# Editing a minibinder against a SMODS-associating effector

The target is the SMODS-associating 2TM beta-strand rich effector domain-containing protein from Alphaproteobacteria, or possibly one domain of it.

Target sequence: MEILGIDVLSAVGGAAASAITFGIRSVMIAPVKAATDRARFIRGLSVIFPRKPFDGLWEVTWHVNGSRLANENTDQVSIHAVLGNVTFTTNTVLLDGGKEKCVFVGKLSERTLTGRWYDPKDEGRGYFGVFQVTLHGSLNHGSGYWSGWSSNGQVQSNKMTLKRLG

Starting binder: SSEEELRKHANDVFDGMFALIEKVKDPEVRERKLAKARRKKKVVLSLVGQKGEEIRAILREVMAELRKYTAEEVAAANQ

The two are predicted to dock like this:
């Protein structure tokens, strides 16, 4: 059976991940600090903003082909949003028992959420990337991809999903 | 400075919101809405020191929406 669509997505994902990671390493220090400040800012404003159609409890699932995480990972997160500016934080347990935290900050335009993710522990210098998710239905679920620089020095792109829980 | 300009703008926006809420006829409703607006002002003012033009633009958009919602709430309260 034809899998050209799969091959095209894989090729685009790989090339896009490489280009994005190179750009991120070259200019990331200031933008990561700005992204951290933006995440804190979005959370602060979401408390007083009267319209919260996107805020709530969500299940985030992401796939990883690597040695530090399970192939499929899931976390329940609180999403905060203000005027299409979105943030959430995932926490997971690594296969060796360690912990990993990733902050996601993005912009929702129409049905597409696009943004950055990073490990806040080292200001994102060693573990960071981008993501894009298309939302479906009544904005209750979505699917897309993340890409980024892994801690083992390899660039990866893989699937992620969002599903509203509450 | 950009921070000083944003702080002045925030004070102006909230002064306008307080003036709108003063038009609420029911004094208990009016006082509750004033108290809420004062708390929102505290949050906004705590954030005017954040650096970055994109962050400042978002804060301006939030303040515009807060004022719009306040006008709508006042109109609804007096029906």
């Amino acid at each position: 059976m034809e899998i050209l669509g799969i091959d095209v997505l894989s090729a685009v994902g790989g090339a896009a991940a490489s280009a994005i990671t190179f750009g991120i390493r070259s200019v990331m220090i200031a933008p990561v600090k700005a992204a951290t400040d933006r995440a804190r800012f979005i959370r602060g404003l979401s408390v007083i903003f009267p319209r919260k159609p996107f805020d709530g409890l969500w299940e985030v699932t992401w796939h990883v082909n690597g040695s530090r995480l399970a192939n499929e990972n899931t976390d329940q997160v609180s999403i905060h949003a203000v005027l299409g500016n979105v943030t959430f934080t995932t926490n997971t347990v690594l296969l060796d028992g360690g912990k990993e935290k990733c902050v996601f900050v993005g912009k929702l335009s129409e049905r597409t959420l696009t943004g950055r993710w990073y490990d806040p522990k080292d200001e994102g210098r060693g573990y960071f990337g981008v993501f894009q998710v298309t939302l479906h239905g009544s904005l209750n679920h979505g699917s897309g991809y993340w890409s980024g620089w892994s801690s083992n020095g390899q660039v990866q792109s893989n699937k992620m999903t969002l599903k509203r829980l509450g | 400075s950009s921070e000083e300009e944003l702080r002045k703008h925030a004070n102006d926006v909230f002064d306008g919101m307080f003036a709108l809420i003063e038009k609420v006829k029911d004094p208990e409703v009016r006082e509750r809405k004033l108290a809420k607006a004062r708390r929102k002002k505290k949050v906004v003012l705590s954030l005017v020191g954040q650096k970055g033009e994109e962050i400042r633009a978002i804060l301006r958009e939030v303040m515009a929406e807060l004022r719009k919602y306040t006008a709508e709430e006042v109109a609804a309260a007096n029906q």

All structures and outcomes here are computed, and none is confirmed by experiment.

## Mutant 1

Once Val43Ser and Glu61Asp are in the binder, predicted affinity is lower, so the starting design remains the incumbent. Val43, in helix 2, rests against target Ile48, while Glu61, in helix 3, grazes target Leu83. The mutant cannot be placed reliably. Small polar side chains may cover these hydrophobic residues poorly.

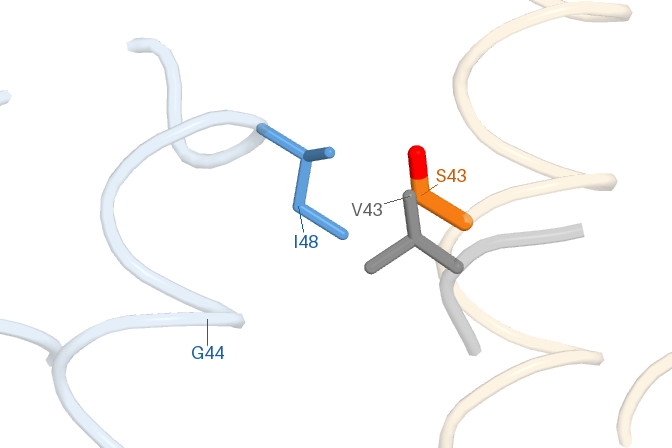
Val43Ser near target Gly44 and Ile48, with the old side chain gray, the new one orange and target residues blue. Here and below, any dashes link polar atoms that lie close in one sampled model; the text follows the consensus of the predictions, so the two can differ.

## Mutant 2

Predicted binding after Glu54Arg and Leu66Val, both in helix 3, is far worse than the incumbent's. Glu54 forms a salt bridge with target Arg38, and Leu66 brushes target Ile48 and Pro50. The mutant's position is uncertain. Placing one arginine beside another plausibly causes repulsion, although shortening Leu66 may also matter.

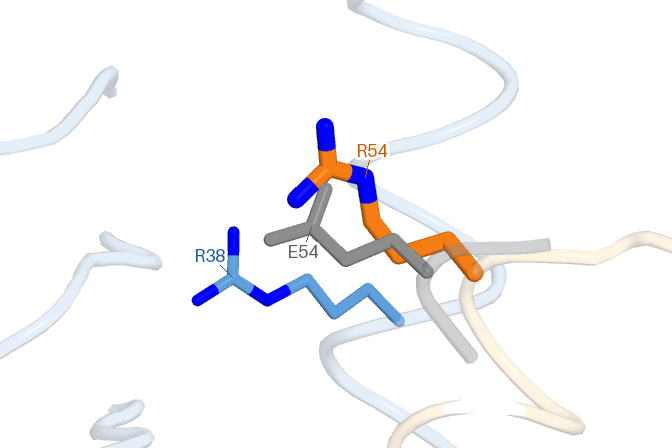
Glu54Arg beside target Arg38.

## Mutant 3

If Val44Ile and Glu65Asp are introduced, the computed verdict is impairment. Val44, in helix 2, only skims target Ile48, whereas Glu65, in helix 3, lies against target Phe49 and Leu83. No dependable binding mode emerges. Aspartate has less carbon chain to offer that hydrophobic pair, which may contribute.

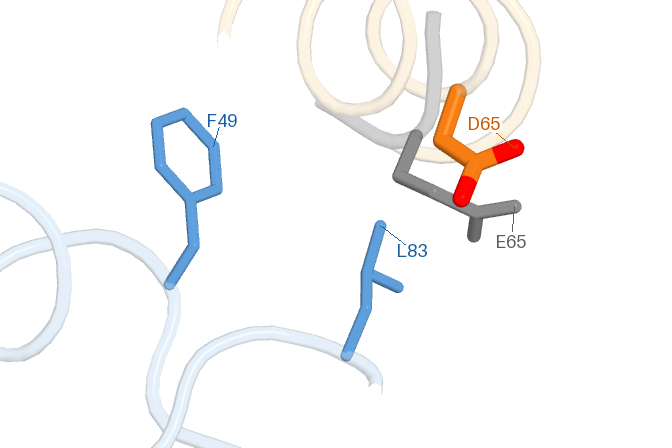
Glu65Asp near target Phe49 and Leu83.

## Mutant 4

The Ile55Asp and Tyr69Phe variant is predicted to bind far more strongly and becomes the incumbent. In helix 3, Ile55 contacts target Asp37 and Phe41. Asp55 keeps Phe41 and adds a salt bridge to target Arg38. Phe69 sheds a hydroxyl but still meets target Pro50.

Elsewhere, binder Glu54 gains a salt bridge to target Lys107, and binder Glu61 settles against target Leu83. Better charge pairing is a likely explanation, though neither edit is tested alone.

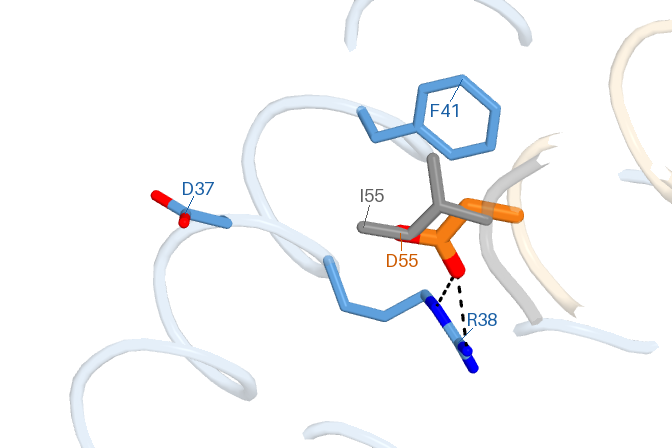
Ile55Asp with target Asp37, Arg38 and Phe41.

## Mutant 5

With Val62Ala and Glu65Met in helix 3, affinity is expected to fall. Ala62 still reaches target Leu45 and Phe49, and Met65, like the glutamate, touches Phe49. Since the partners are unchanged, the contacts do not explain the loss.

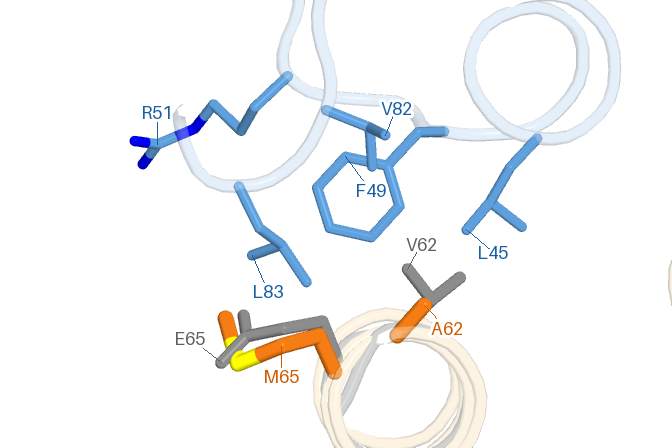
Val62Ala and Glu65Met near target Leu45, Phe49, Arg51, Val82 and Leu83.

## Mutant 6

Modelled binding after Gln50Glu and Val62Ala is on par with that of the incumbent, which stays. Gln50, in the loop before helix 3, touches target Phe41 and hydrogen-bonds to the backbone of target Asp37. Glu50 makes no lasting contact, perhaps repelled by that aspartate. Ala62 again keeps valine's partners. Its apparent tolerance here points to Glu65Met as the likelier cost in mutant 5.

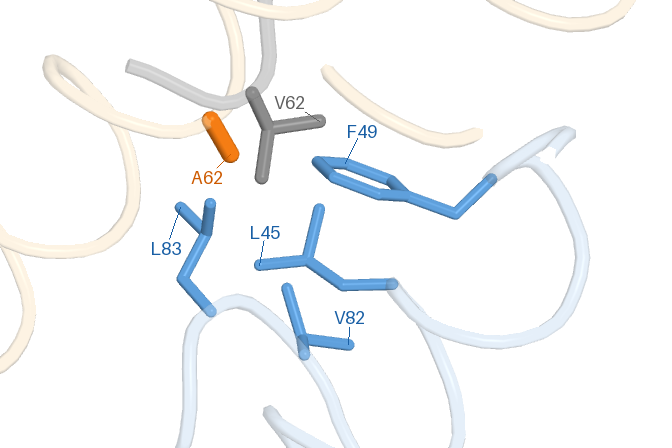
Val62Ala near target Leu45, Phe49, Val82 and Leu83.

## Mutant 7

If Ile58Leu and Glu61Arg enter helix 3, the predicted verdict is improvement, and both are carried forward. Ile58 contacts target Phe41 and Asn85. Leu58 adds target Leu45 and Leu83, so branching farther from the backbone may fit this hydrophobic patch better. Arg61 keeps the glutamate's contact with Leu83, and its share of the gain is unknown.

Binder Leu59 loses Leu45, and binder Asp55 nestles less closely against target Arg38 while retaining the salt bridge.

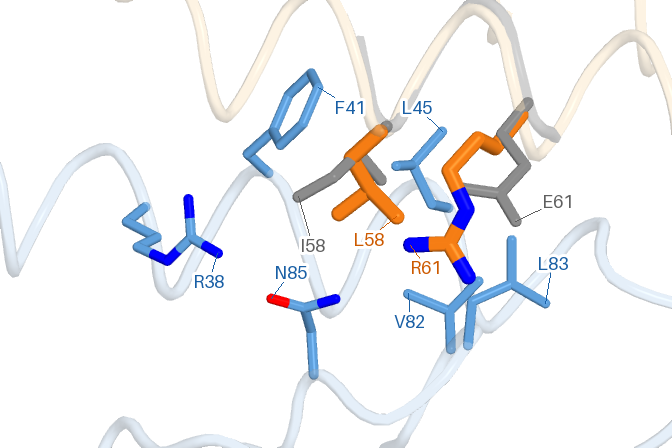
Ile58Leu and Glu61Arg among target Arg38, Phe41, Leu45, Val82, Leu83 and Asn85.

## Mutant 8

The Gln50Leu and Leu58Thr variant is a weaker binder than the incumbent in the prediction. Leu50 preserves the loop's contacts with target Asp37 and Phe41. Thr58, however, retains only Phe41, giving up target Leu45, Leu83 and Asn85. Binder Leu59 picks up Phe41 and Leu45, but binder Glu72 loses a salt bridge to target Arg51. The shorter, more polar threonine probably leaves the patch underfilled.

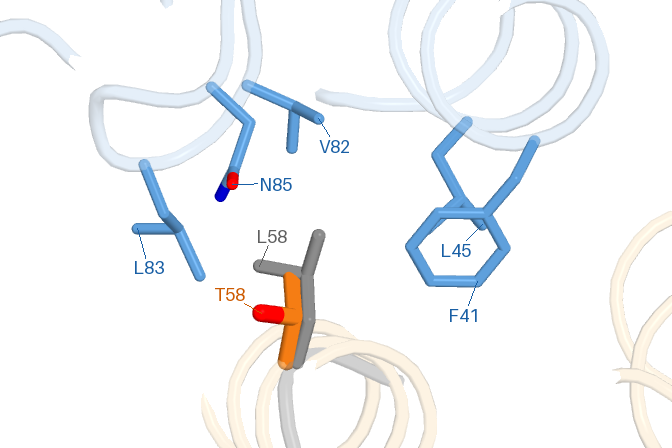
Leu58Thr among target Phe41, Leu45, Val82, Leu83 and Asn85.

## Mutant 9

Once Gln50Ile and Asp55Gln are in the sequence, predicted affinity is essentially unchanged, and the incumbent stands. Both positions keep target Phe41, but Ile50 lets go of target Asp37 and neutral Gln55 forfeits the salt bridge to target Arg38. That bridge therefore seems dispensable here, unless Ile50 compensates, which tempers the charge explanation for mutant 4.

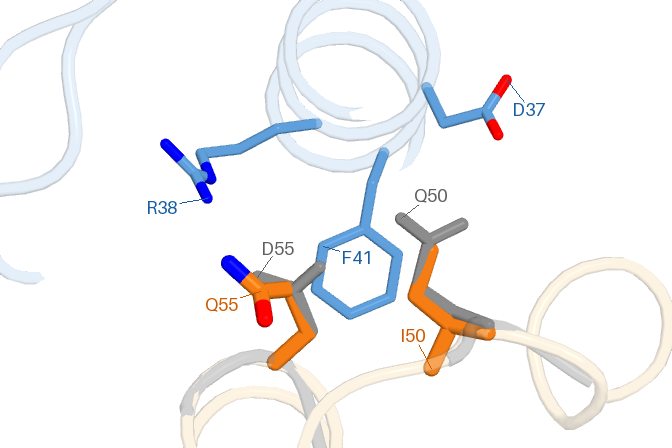
Gln50Ile and Asp55Gln near target Asp37, Arg38 and Phe41.

## Mutant 10

Computed binding after Val62Ile and Phe69Trp is far worse than the incumbent's. Both enlarge helix 3 side chains. Ile62 adds target Val82 and Leu83 to Leu45 and Phe49, while Trp69 reaches target Arg51 as well as Pro50. Meanwhile, binder Glu72 loses its bridge to Arg51, and binder Gln50 leaves target Asp37. The extra bulk may disturb the fit despite touching more residues.

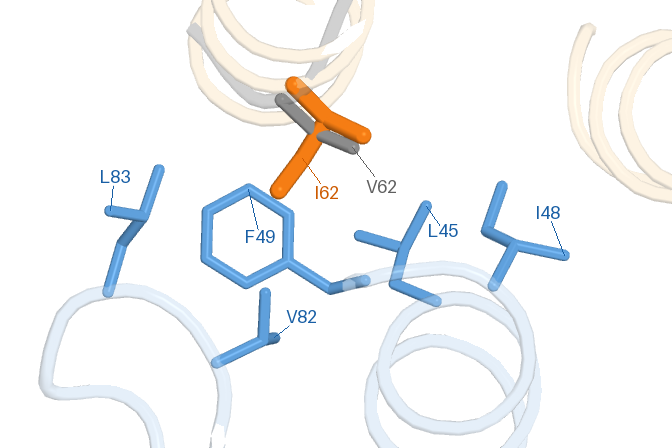
Val62Ile among target Leu45, Ile48, Phe49, Val82 and Leu83.

## Mutant 11

With Glu65Asp and Leu66Thr, the modelled verdict is severe impairment. Asp65 still meets target Phe49. Leu66 sits against target Ile48, whereas Thr66 only brushes it and Pro50. Binder Val62 gains Ile48, and binder Gln50 loses target Asp37. Weaker hydrophobic cover from position 66 is a plausible cause, but Asp65 also appears in the weaker mutant 3.

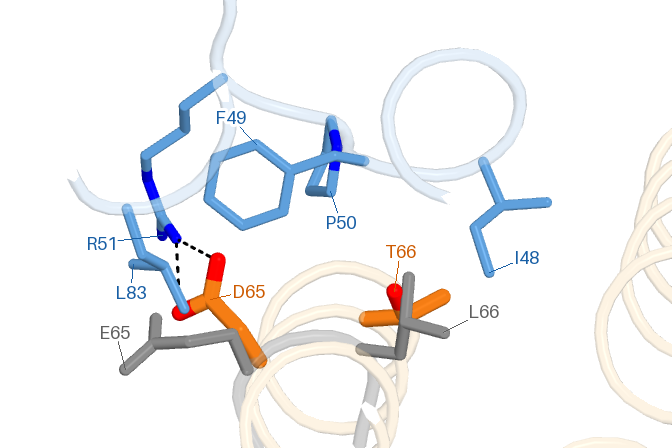
Glu65Asp and Leu66Thr near target Ile48, Phe49, Pro50, Arg51 and Leu83.

## Mutant 12

The Leu47Phe and Gln50Val variant is expected to bind more strongly and takes over as the incumbent. In helix 2, Leu47 lies across target Phe41, Gly44 and Leu45. Phe47 keeps all three and extends to target Arg40. Val50 drops target Asp37 but holds Phe41, which binder Leu59 now touches too. Together, the edits may enclose that aromatic ring in a better hydrophobic setting.

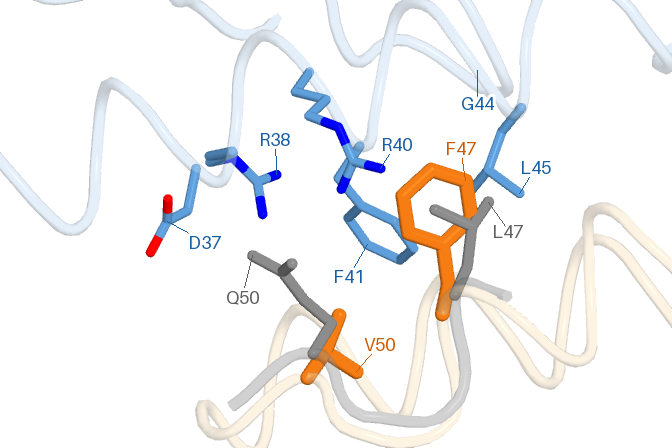
Leu47Phe and Gln50Val near target Asp37, Arg38, Arg40, Phe41, Gly44 and Leu45.

## Mutant 13

Once Leu58Ser and Leu59Gln are in helix 3, predicted affinity is far lower. Both leucines contact target Phe41, and Leu58 also spans target Leu45, Leu83 and Asn85. The mutant finds no trustworthy placement. Making both positions polar probably strips away central hydrophobic contact, consistent with mutant 8.

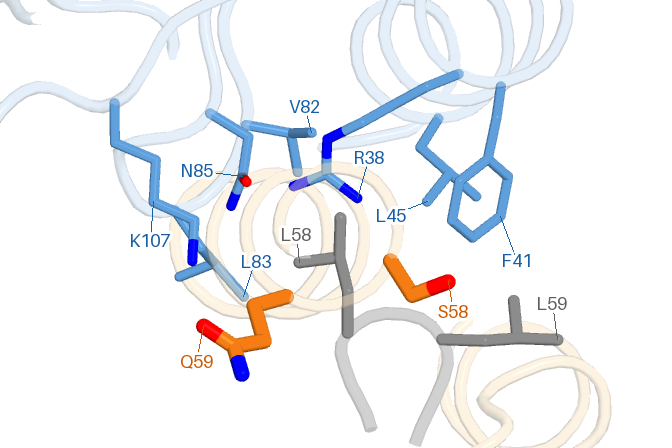
Leu58Ser and Leu59Gln, laid onto the earlier design's pose, near target Arg38, Phe41, Leu45, Val82, Leu83, Asn85 and Lys107.

## Mutant 14

Predicted binding after Leu59Glu and Leu66Ala falls far below the incumbent's. Leu59 touches target Phe41, while Leu66 grazes target Ile48 and Pro50. The mutant's arrangement is unresolved. A charge beside Phe41 could be costly to bury, and either leucine may also support the binder's own fold.

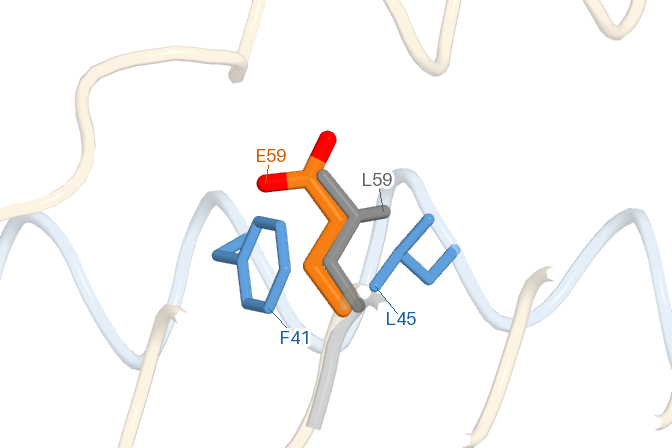
Leu59Glu near target Phe41 and Leu45.

## Mutant 15

If Asp26Gly and Lys40Met are introduced, the computed verdict is a large impairment. Loop position 26 has no persistent target contact either way, and Met40, in helix 2, meets target Ile48 as lysine does. Binder Val43 gains target Gly44 and Leu45, while binder Asp55 loses target Phe41 and binder Leu58 loses Leu45. A more flexible loop might shift the helices, but the contacts leave the cause unclear.

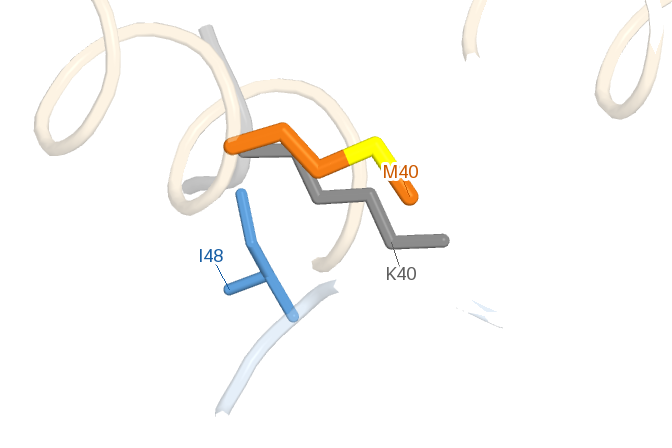
Lys40Met beside target Ile48.

## Mutant 16

The Phe47Glu and Asp55Glu variant is predicted to bind about as well as the incumbent, which is retained. Glu47 keeps target Phe41, gives up target Gly44 and Leu45, and forms a salt bridge with target Arg40. Glu55 preserves aspartate's contacts with Phe41 and target Arg38. Binder Leu59 switches from Phe41 to Leu45, and binder Val62 loses Leu45. The new charge pair may offset the lost hydrophobic contact.

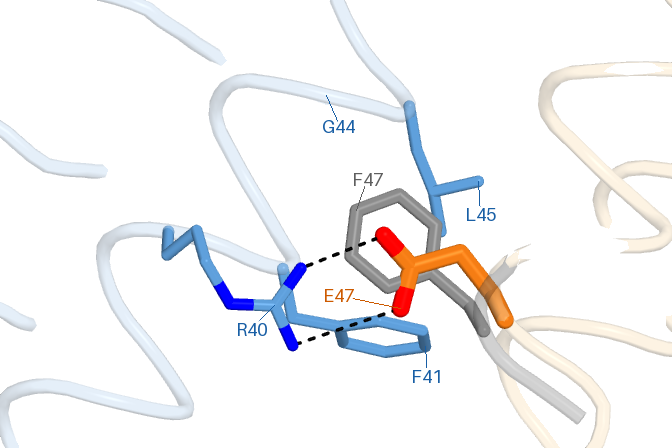
Phe47Glu with target Arg40, Phe41, Gly44 and Leu45.

## The resulting design

Mutant 12 is the best overall, carrying Leu47Phe, Gln50Val, Ile55Asp, Ile58Leu, Glu61Arg and Tyr69Phe. It is predicted to bind far better than the starting design, with a confidently modelled interface.

Final sequence: SSEEELRKHANDVFDGMFALIEKVKDPEVRERKLAKARRKKKVVLSFVGVKGEEDRALLRRVMAELRKFTAEEVAAANQ

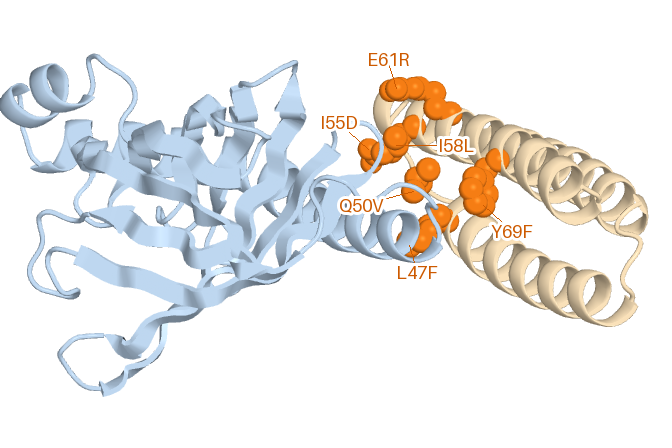
The final complex, with the target pale blue, the binder pale orange and side chains that differ from the start as orange spheres.

## What this target wants

Because every mutant pairs two edits, preferences at single positions are inferences. The predictions favor hydrophobic cover over target Phe41, Leu45, Phe49 and Leu83, supplied chiefly by binder Phe47, Leu58, Leu59 and Val62. Binder Lys40 and Val43 cover target Ile48, Arg61 rests on Leu83, and Phe69 meets target Pro50. Leucine is also favored at binder position 66, despite its light contact.

Around this patch, the predictions favor acidic side chains facing the target's basic ones. Binder Glu54 pairs with Arg38 and Lys107, Asp55 with Arg38, and Glu65 with Arg51 while also touching Phe49 and Leu83. There is some latitude: binder position 50 accepts several side chains, 55 accepts glutamine or glutamate, 62 accepts alanine, and 47 can trade its ring for a salt bridge to target Arg40.

In the binder, the predictions argue against polar residues at 43, 58 and 59, a positive charge at 54, replacing Glu65, shortening Leu66, enlarging 62 and 69 together, and combining Gly26 with Met40.